A nanobody against a PPC domain-containing protein

A tryptophan on a strand of this bacterial PPC domain-containing protein marks the binding site, with glutamates and a lysine nearby. Nothing here is measured: structures and binding outcomes alike are computed predictions.

Target: MEHYLDAPSGTYLLVLRKGEELIEQLAGFAAAERMQGAWVDIVGGASAVTLGYYDPSAREYQWQEFTEPLEIVGARGDLAIIDGRPAWHIHGTFSRADYSVLGGHVKACTIGLTGEVLLTPRQRPLTRVYDEETGLKLLAQP

Starting nanobody: DVQLQASGGGSVQAGGSLRLSCVASQNMDKDTLFGWYRQVPGSQRERVALILGGLIKYAGSVEGRFTISRDNAKNSIYLQMNNLKPEDSAVYYCRALDDFGYWGQGTQVTVSS

A model of the two together, with the target as the first chain:
Amino acid sequence: MEHYLDAPSGTYLLVLRKGEELIEQLAGFAAAERMQGAWVDIVGGASAVTLGYYDPSAREYQWQEFTEPLEIVGARGDLAIIDGRPAWHIHGTFSRADYSVLGGHVKACTIGLTGEVLLTPRQRPLTRVYDEETGLKLLAQP
Amino acid sequence: DVQLQASGGGSVQAGGSLRLSCVASQNMDKDTLFGWYRQVPGSQRERVALILGGLIKYAGSVEGRFTISRDNAKNSIYLQMNNLKPEDSAVYYCRALDDFGYWGQGTQVTVSS
Repeated sequence: MEHYLDAPSGTYLLVLRKGEELIEQLAGFAAAERMQGAWVDIVGGASAVTLGYYDPSAREYQWQEFTEPLEIVGARGDLAIIDGRPAWHIHGTFSRADYSVLGGHVKACTIGLTGEVLLTPRQRPLTRVYDEETGLKLLAQP
Repeated sequence: DVQLQASGGGSVQAGGSLRLSCVASQNMDKDTLFGWYRQVPGSQRERVALILGGLIKYAGSVEGRFTISRDNAKNSIYLQMNNLKPEDSAVYYCRALDDFGYWGQGTQVTVSS
């Protein structure tokens, strides 16, 4: 993965290559830069994606892996601190060869051709804490 | 960081079995994506198996021979490797893919003909 700082805006352009793992690369970058809050916006191509759907009544994620060429129509989300550790929360939309669309919580994404990420760091940390009503770790006020 | 250490490697003849273990340094979230990976020197690491909740996947080269499992009470991930072949010889690693942790040392598996 290559990274480029745009000093005037304080934003990064990240460029991922074929075969790189999107979430793993984002986690490594956030750790190296010691980030405690950020936003990402992502376009590109994937060769595999693992998507989740949260079932509110079961309080469980349903997970599925899709292994096929996909357009990353858009993926976006935040970096927040959970129990003292950085974690990415990203949702995405992916187009198949027949233009049908998949979407959900992105647990993993293998880059198929290229991945292009706009990363906007926050000065103030973001934090997530467990919420009894939903069973999810939700953004808390700083 | 969640630190993951693989163990249980060794030398075995073709057709033999080994069971690899991976222990996390702290409690693992039920929705953490874990994988077993292997690497031959000079090659890229390849995913051998993946577990995420009820989702389990294998590389085609090991399907039917390897079984991944998870014991949340022991913070452990296992890889049962049966009917081993010389091409299975590699350093094996375990990793959480949604974590920025380190690969660690891995565990060597050597299968002789």

Numbering is sequential along each chain, without an antibody scheme. Residues belong to the binder unless labelled as the target's. Initially, D31, L52 and L55 surround that tryptophan, target W63, while CDR3 reaches toward target E24 and K107. Each mutant is compared with the parent, the best design so far.

1. The D31T, L55F, K57D mutant is predicted to bind worse, so the parent stays. The binder docks differently. T31 hydrogen-bonds to target R85 instead of W63, F55 leaves target W63 and Q64 for a patch around F29, and D57 gives up target E65. The original strand contacts may depend on these side chains.

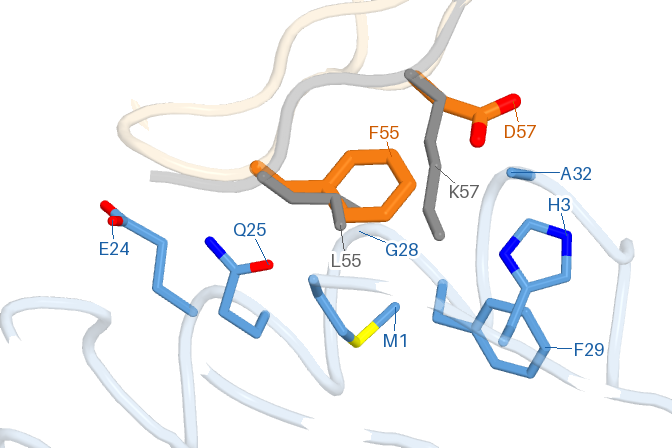
L55F and K57D near target M1, H3, Q25 and F29, with the old binder overlaid on the new pose; throughout the close-ups, old side chains are gray, new ones orange and target residues blue. These views use one predicted model apiece and draw its polar contacts as dashes; the description keeps to bonds found in a majority of the models.

2. With D29S, L52I and D99Y included, the binder is expected to outbind the parent, and it becomes the new parent. In CDR3, Y99 rests against target I82 and A87, a nonpolar patch that plausibly suits a ring better than a carboxylate. I52 keeps the leucine's contacts, S29 loses a salt bridge to target K137, and Y102 gains a hydrogen bond to target R85.

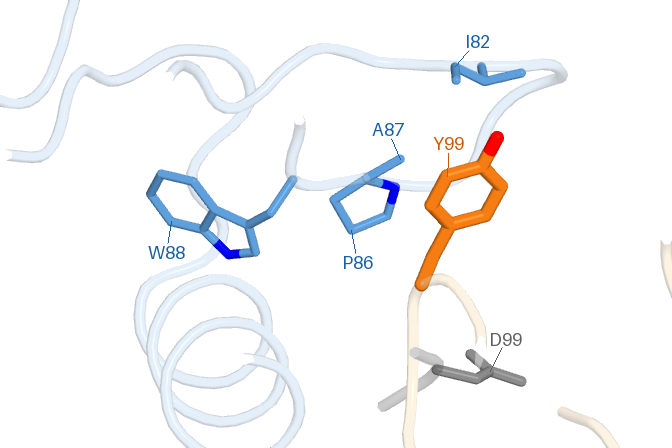
D99Y beside target I82, P86, A87 and W88.

3. Together, G53R and G54K make the modelled binder stick less tightly, and neither is kept. R53 in CDR2 adds a salt bridge to target E60 and leans on W63, K54 finds no partner, and F100 loses target A27. These contacts do not clearly explain the decline.

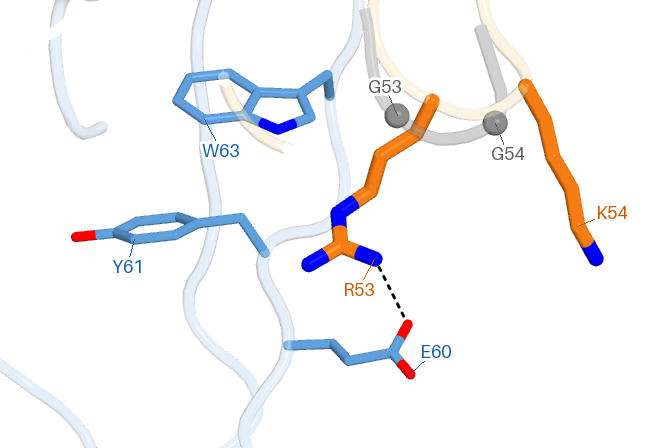
G53R and G54K near target E60, Y61 and W63.

4. Carrying L33M, L50I and F100W, the binder is predicted to bind far less readily, and the edits are dropped. The pose shifts. M33 leaves target T50 and K107, I50 meets target E21 and E24, and the bulkier W100 reaches target R34 and I81. Y99 and Y102 lose their partners, suggesting that the reshaped surface no longer fits its former seat.

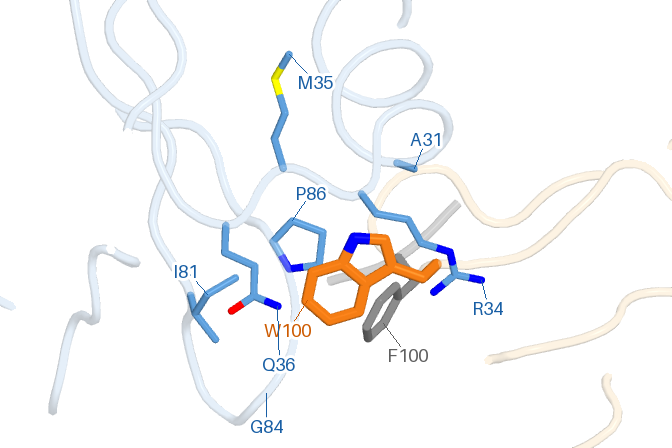
F100W near target A31, R34, I81 and P86, with the old binder overlaid on the new pose.

5. After L55R, R95K and D98F, the computed interface is plausibly far less stable, and the parent stands. No reliable pose emerges. In the parent, L55 lies against target W63, Q64 and E65, while R95 and D98 form salt bridges with target E24 and K107. Disturbing both loops may remove too much support.

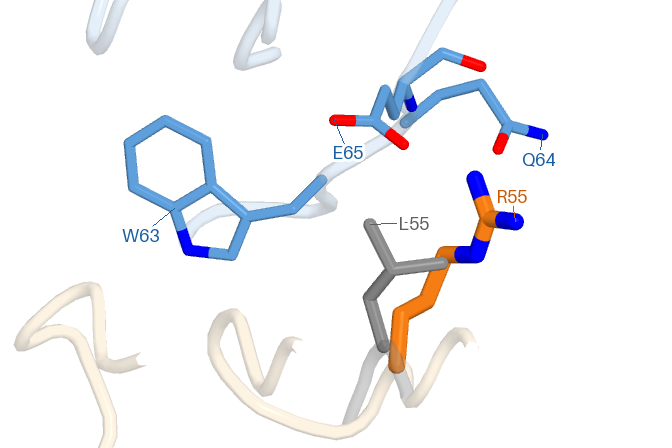
L55R near target W63, Q64 and E65, with the mutant overlaid on the parent's pose.

6. Computed against the parent, F34Y with G53R is negative for binding and is set aside. R53 again pairs with target E60 and touches W63, while position 34 makes no lasting contact with either side chain. The contacts leave the loss unexplained.

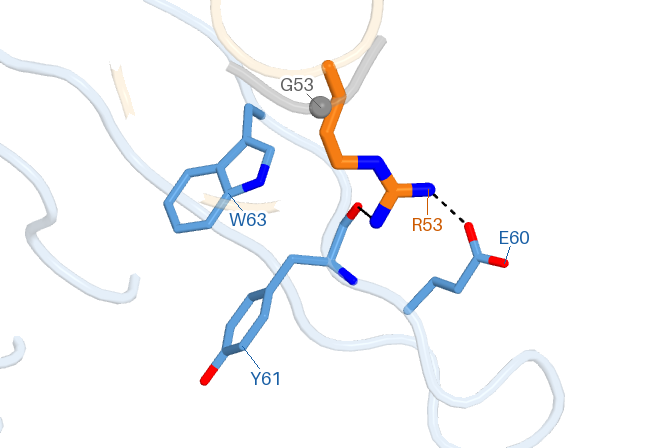
G53R near target E60, Y61 and W63.

7. The L97I, Y102L mutant is predicted to bind worse and is discarded. L97 lay against target E21 and A108, whereas the beta-branched I97 only grazes A108. L102 lacks the hydroxyl with which tyrosine can hydrogen-bond to target R85. Y99 takes up that bond but leaves target I82 and A87, apparently a poor exchange.

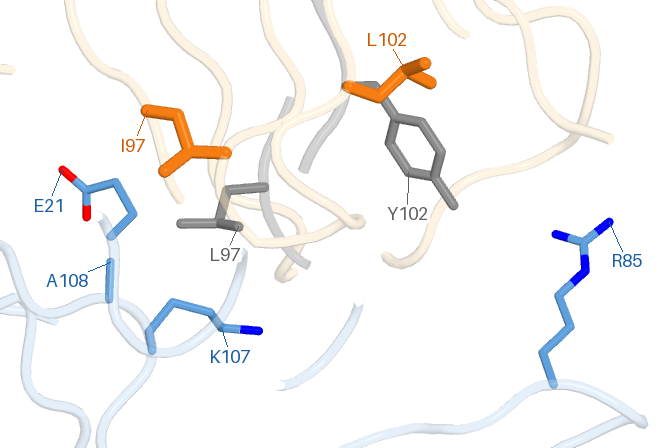
L97I and Y102L near target E21, R85, K107 and A108.

8. With T32D and L55H, the binder is expected to fall far short of the parent, which stays. The model cannot place it reliably. T32 had only brushed target K107, but L55 covered target W63 through E65, where a polar histidine may fit less well. Either edit could be responsible.

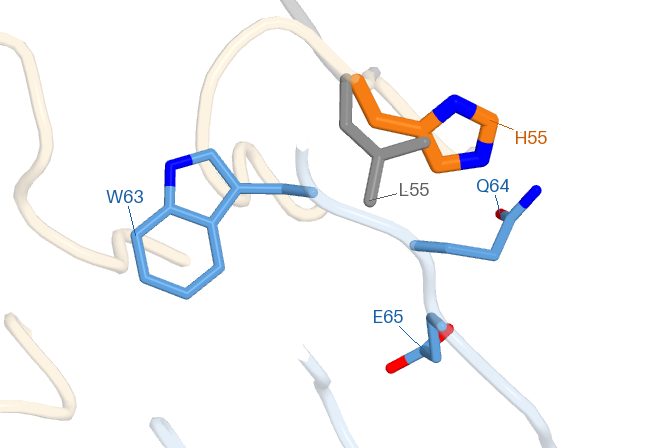
L55H near target W63, Q64 and E65, with the mutant overlaid on the parent's pose.

9. G53A, D98S and F100L make the modelled binder stick far less tightly, and all are dropped. Its pose is uncertain. The edits remove a flexible glycine beside target W63, the charge paired with target K107, and the ring against target A27, A31 and P86. Their effects cannot be separated.

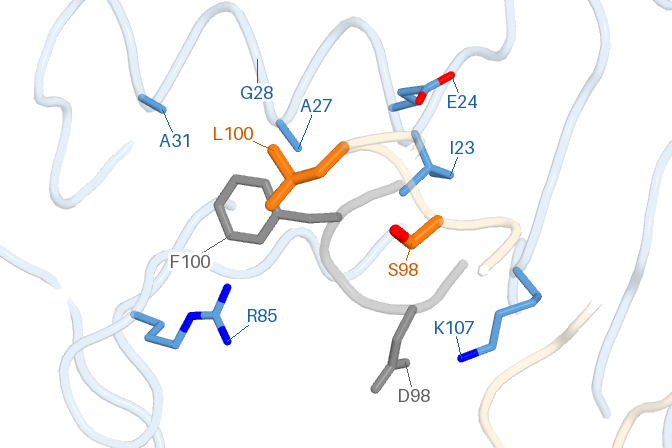
F100L and D98S near target A27, A31, R85 and K107, with the mutant overlaid on the parent's pose.

10. Given G54K and G101D, the binder is predicted to bind more readily and becomes the parent. K54 has no steady contact, but D101 in CDR3 lies against target E24 and hydrogen-bonds to its backbone. Framework R45 now pairs with target E24, possibly offsetting the like charges, while R95 moves to target E21 and L97 gains target I23. This rearrangement seems to outweigh losing the bridge from D98 to target K107.

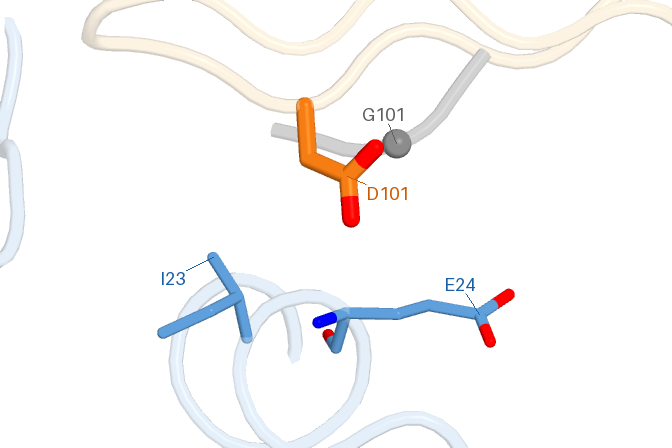
G101D beside target I23 and E24.

11. After D31S, L55H and F100V, the computed interface is plausibly less stable, so the parent remains. S31 loses target Y61 and the hydrogen bond to W63, and H55 trades target W63 for a backbone bond to E65. The smaller V100 no longer reaches target I82 or P86. Thinner coverage of both patches may explain the result.

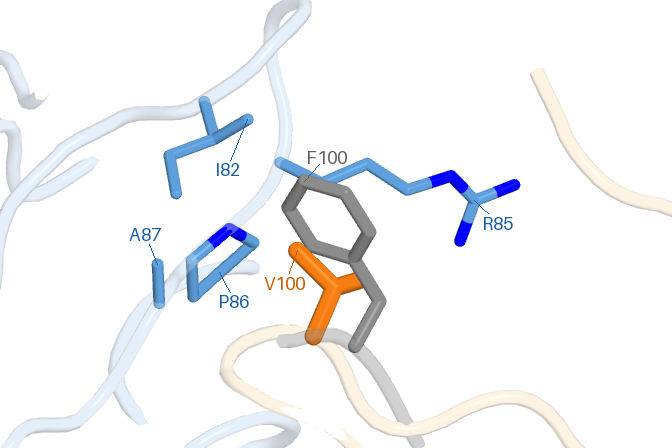
F100V beside target I82, R85, P86 and A87.

12. The computed outcome for L55I with R95K is strongly negative for binding, and neither is kept. I55 holds target W63 and Q64 but loses E65. K95 retains the positive charge yet drops the bridge to target E21, and R45 releases target E24. Arginine's reach and broad guanidinium group may matter here.

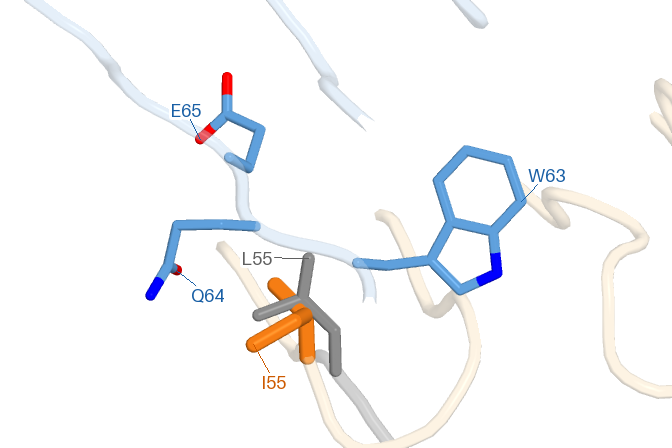
L55I beside target W63, Q64 and E65.

13. The K57D, R95Q mutant is predicted to bind far worse, leaving the parent in place. D57 puts a negative charge against target E65, and neutral Q95 loses target E21. D101 now sits close to the like charge of target E24. Removing positive charge probably suits this acidic surface poorly.

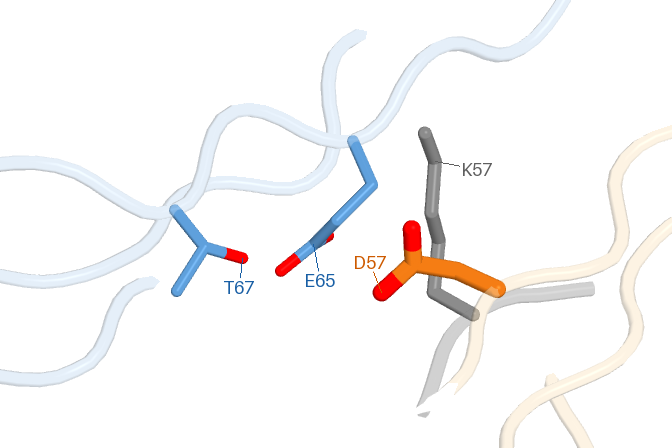
K57D near target E65 and T67.

14. With S29D, G53R and K57R, the binder is expected to outbind the parent and replaces it. R57 keeps target E65 and adds a hydrogen bond to Q64, while framework R47 gains one to target T67. R53 bridges to target E60, and the restored D29 has no lasting contact. G53R also appeared in mutants 3 and 6, so any benefit from it seems to depend on context.

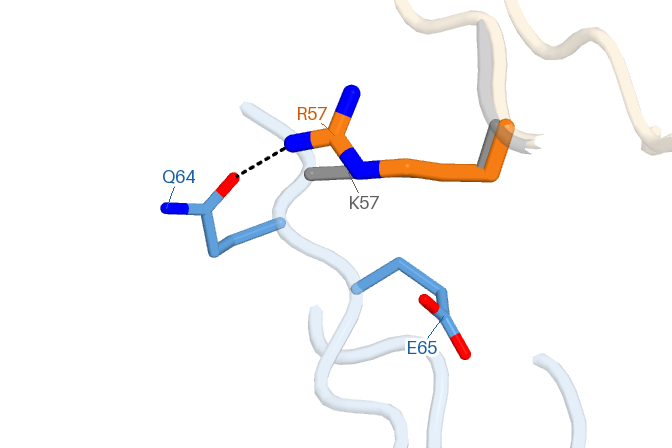
K57R beside target Q64 and E65.

15. D29S and F34Y leave the modelled binder sticking about as before, and the parent is retained. Neither CDR1 position holds the target before or after, which fits the flat outcome, although L97 loses target A108 and its backbone bond to K107.

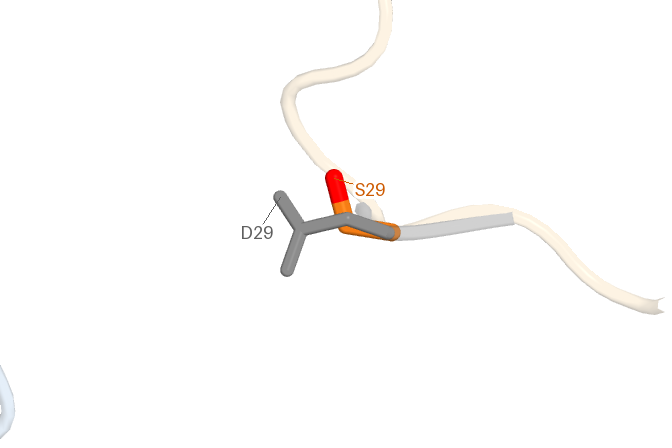
D29S, with no target residue close enough to be drawn.

16. Carrying D31L and F100Y, the binder is predicted to bind far less readily, and both edits are dropped. No dependable pose is found. A leucine side chain cannot replace the hydrogen bond from D31 to target W63, and Y100 brings a hydroxyl to the largely nonpolar patch of target I82, P86 and A87. Either could be costly.

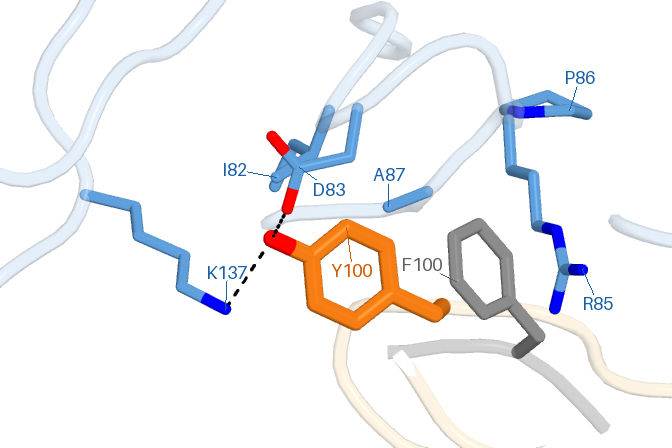
F100Y near target I82, R85, P86 and A87.

The best design is mutant 14, which differs from the start by L52I, G53R, G54K, K57R, D99Y and G101D. It is predicted to bind far better than the start, with a confidently modelled interface.

Final nanobody: DVQLQASGGGSVQAGGSLRLSCVASQNMDKDTLFGWYRQVPGSQRERVALIIRKLIRYAGSVEGRFTISRDNAKNSIYLQMNNLKPEDSAVYYCRALDYFDYWGQGTQVTVSS

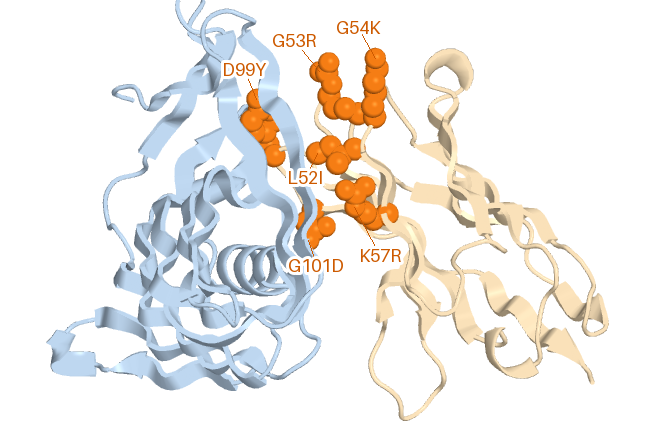
The whole final complex, with the target pale blue, the binder pale orange and side chains that differ from the start as orange spheres.

The predictions favor covering target W63 with aliphatic I52 and L55, alongside the hydrogen-bonding D31. They favor arginines facing the target's glutamates: R95 at E21, R45 at E24, R47 and R57 near E65 and, in this context, R53 at E60. In CDR3, they favor aromatic Y99 and F100 against target I82, L97 against target I23 and A108, D101 at the backbone of target E24, and Y102 at target R85.

Because edits always come in groups, these preferences are inferences. Still, every mutant that replaces D31, L55, R95 or F100, or puts aspartate at position 57, is predicted to bind worse, so those are the changes to avoid.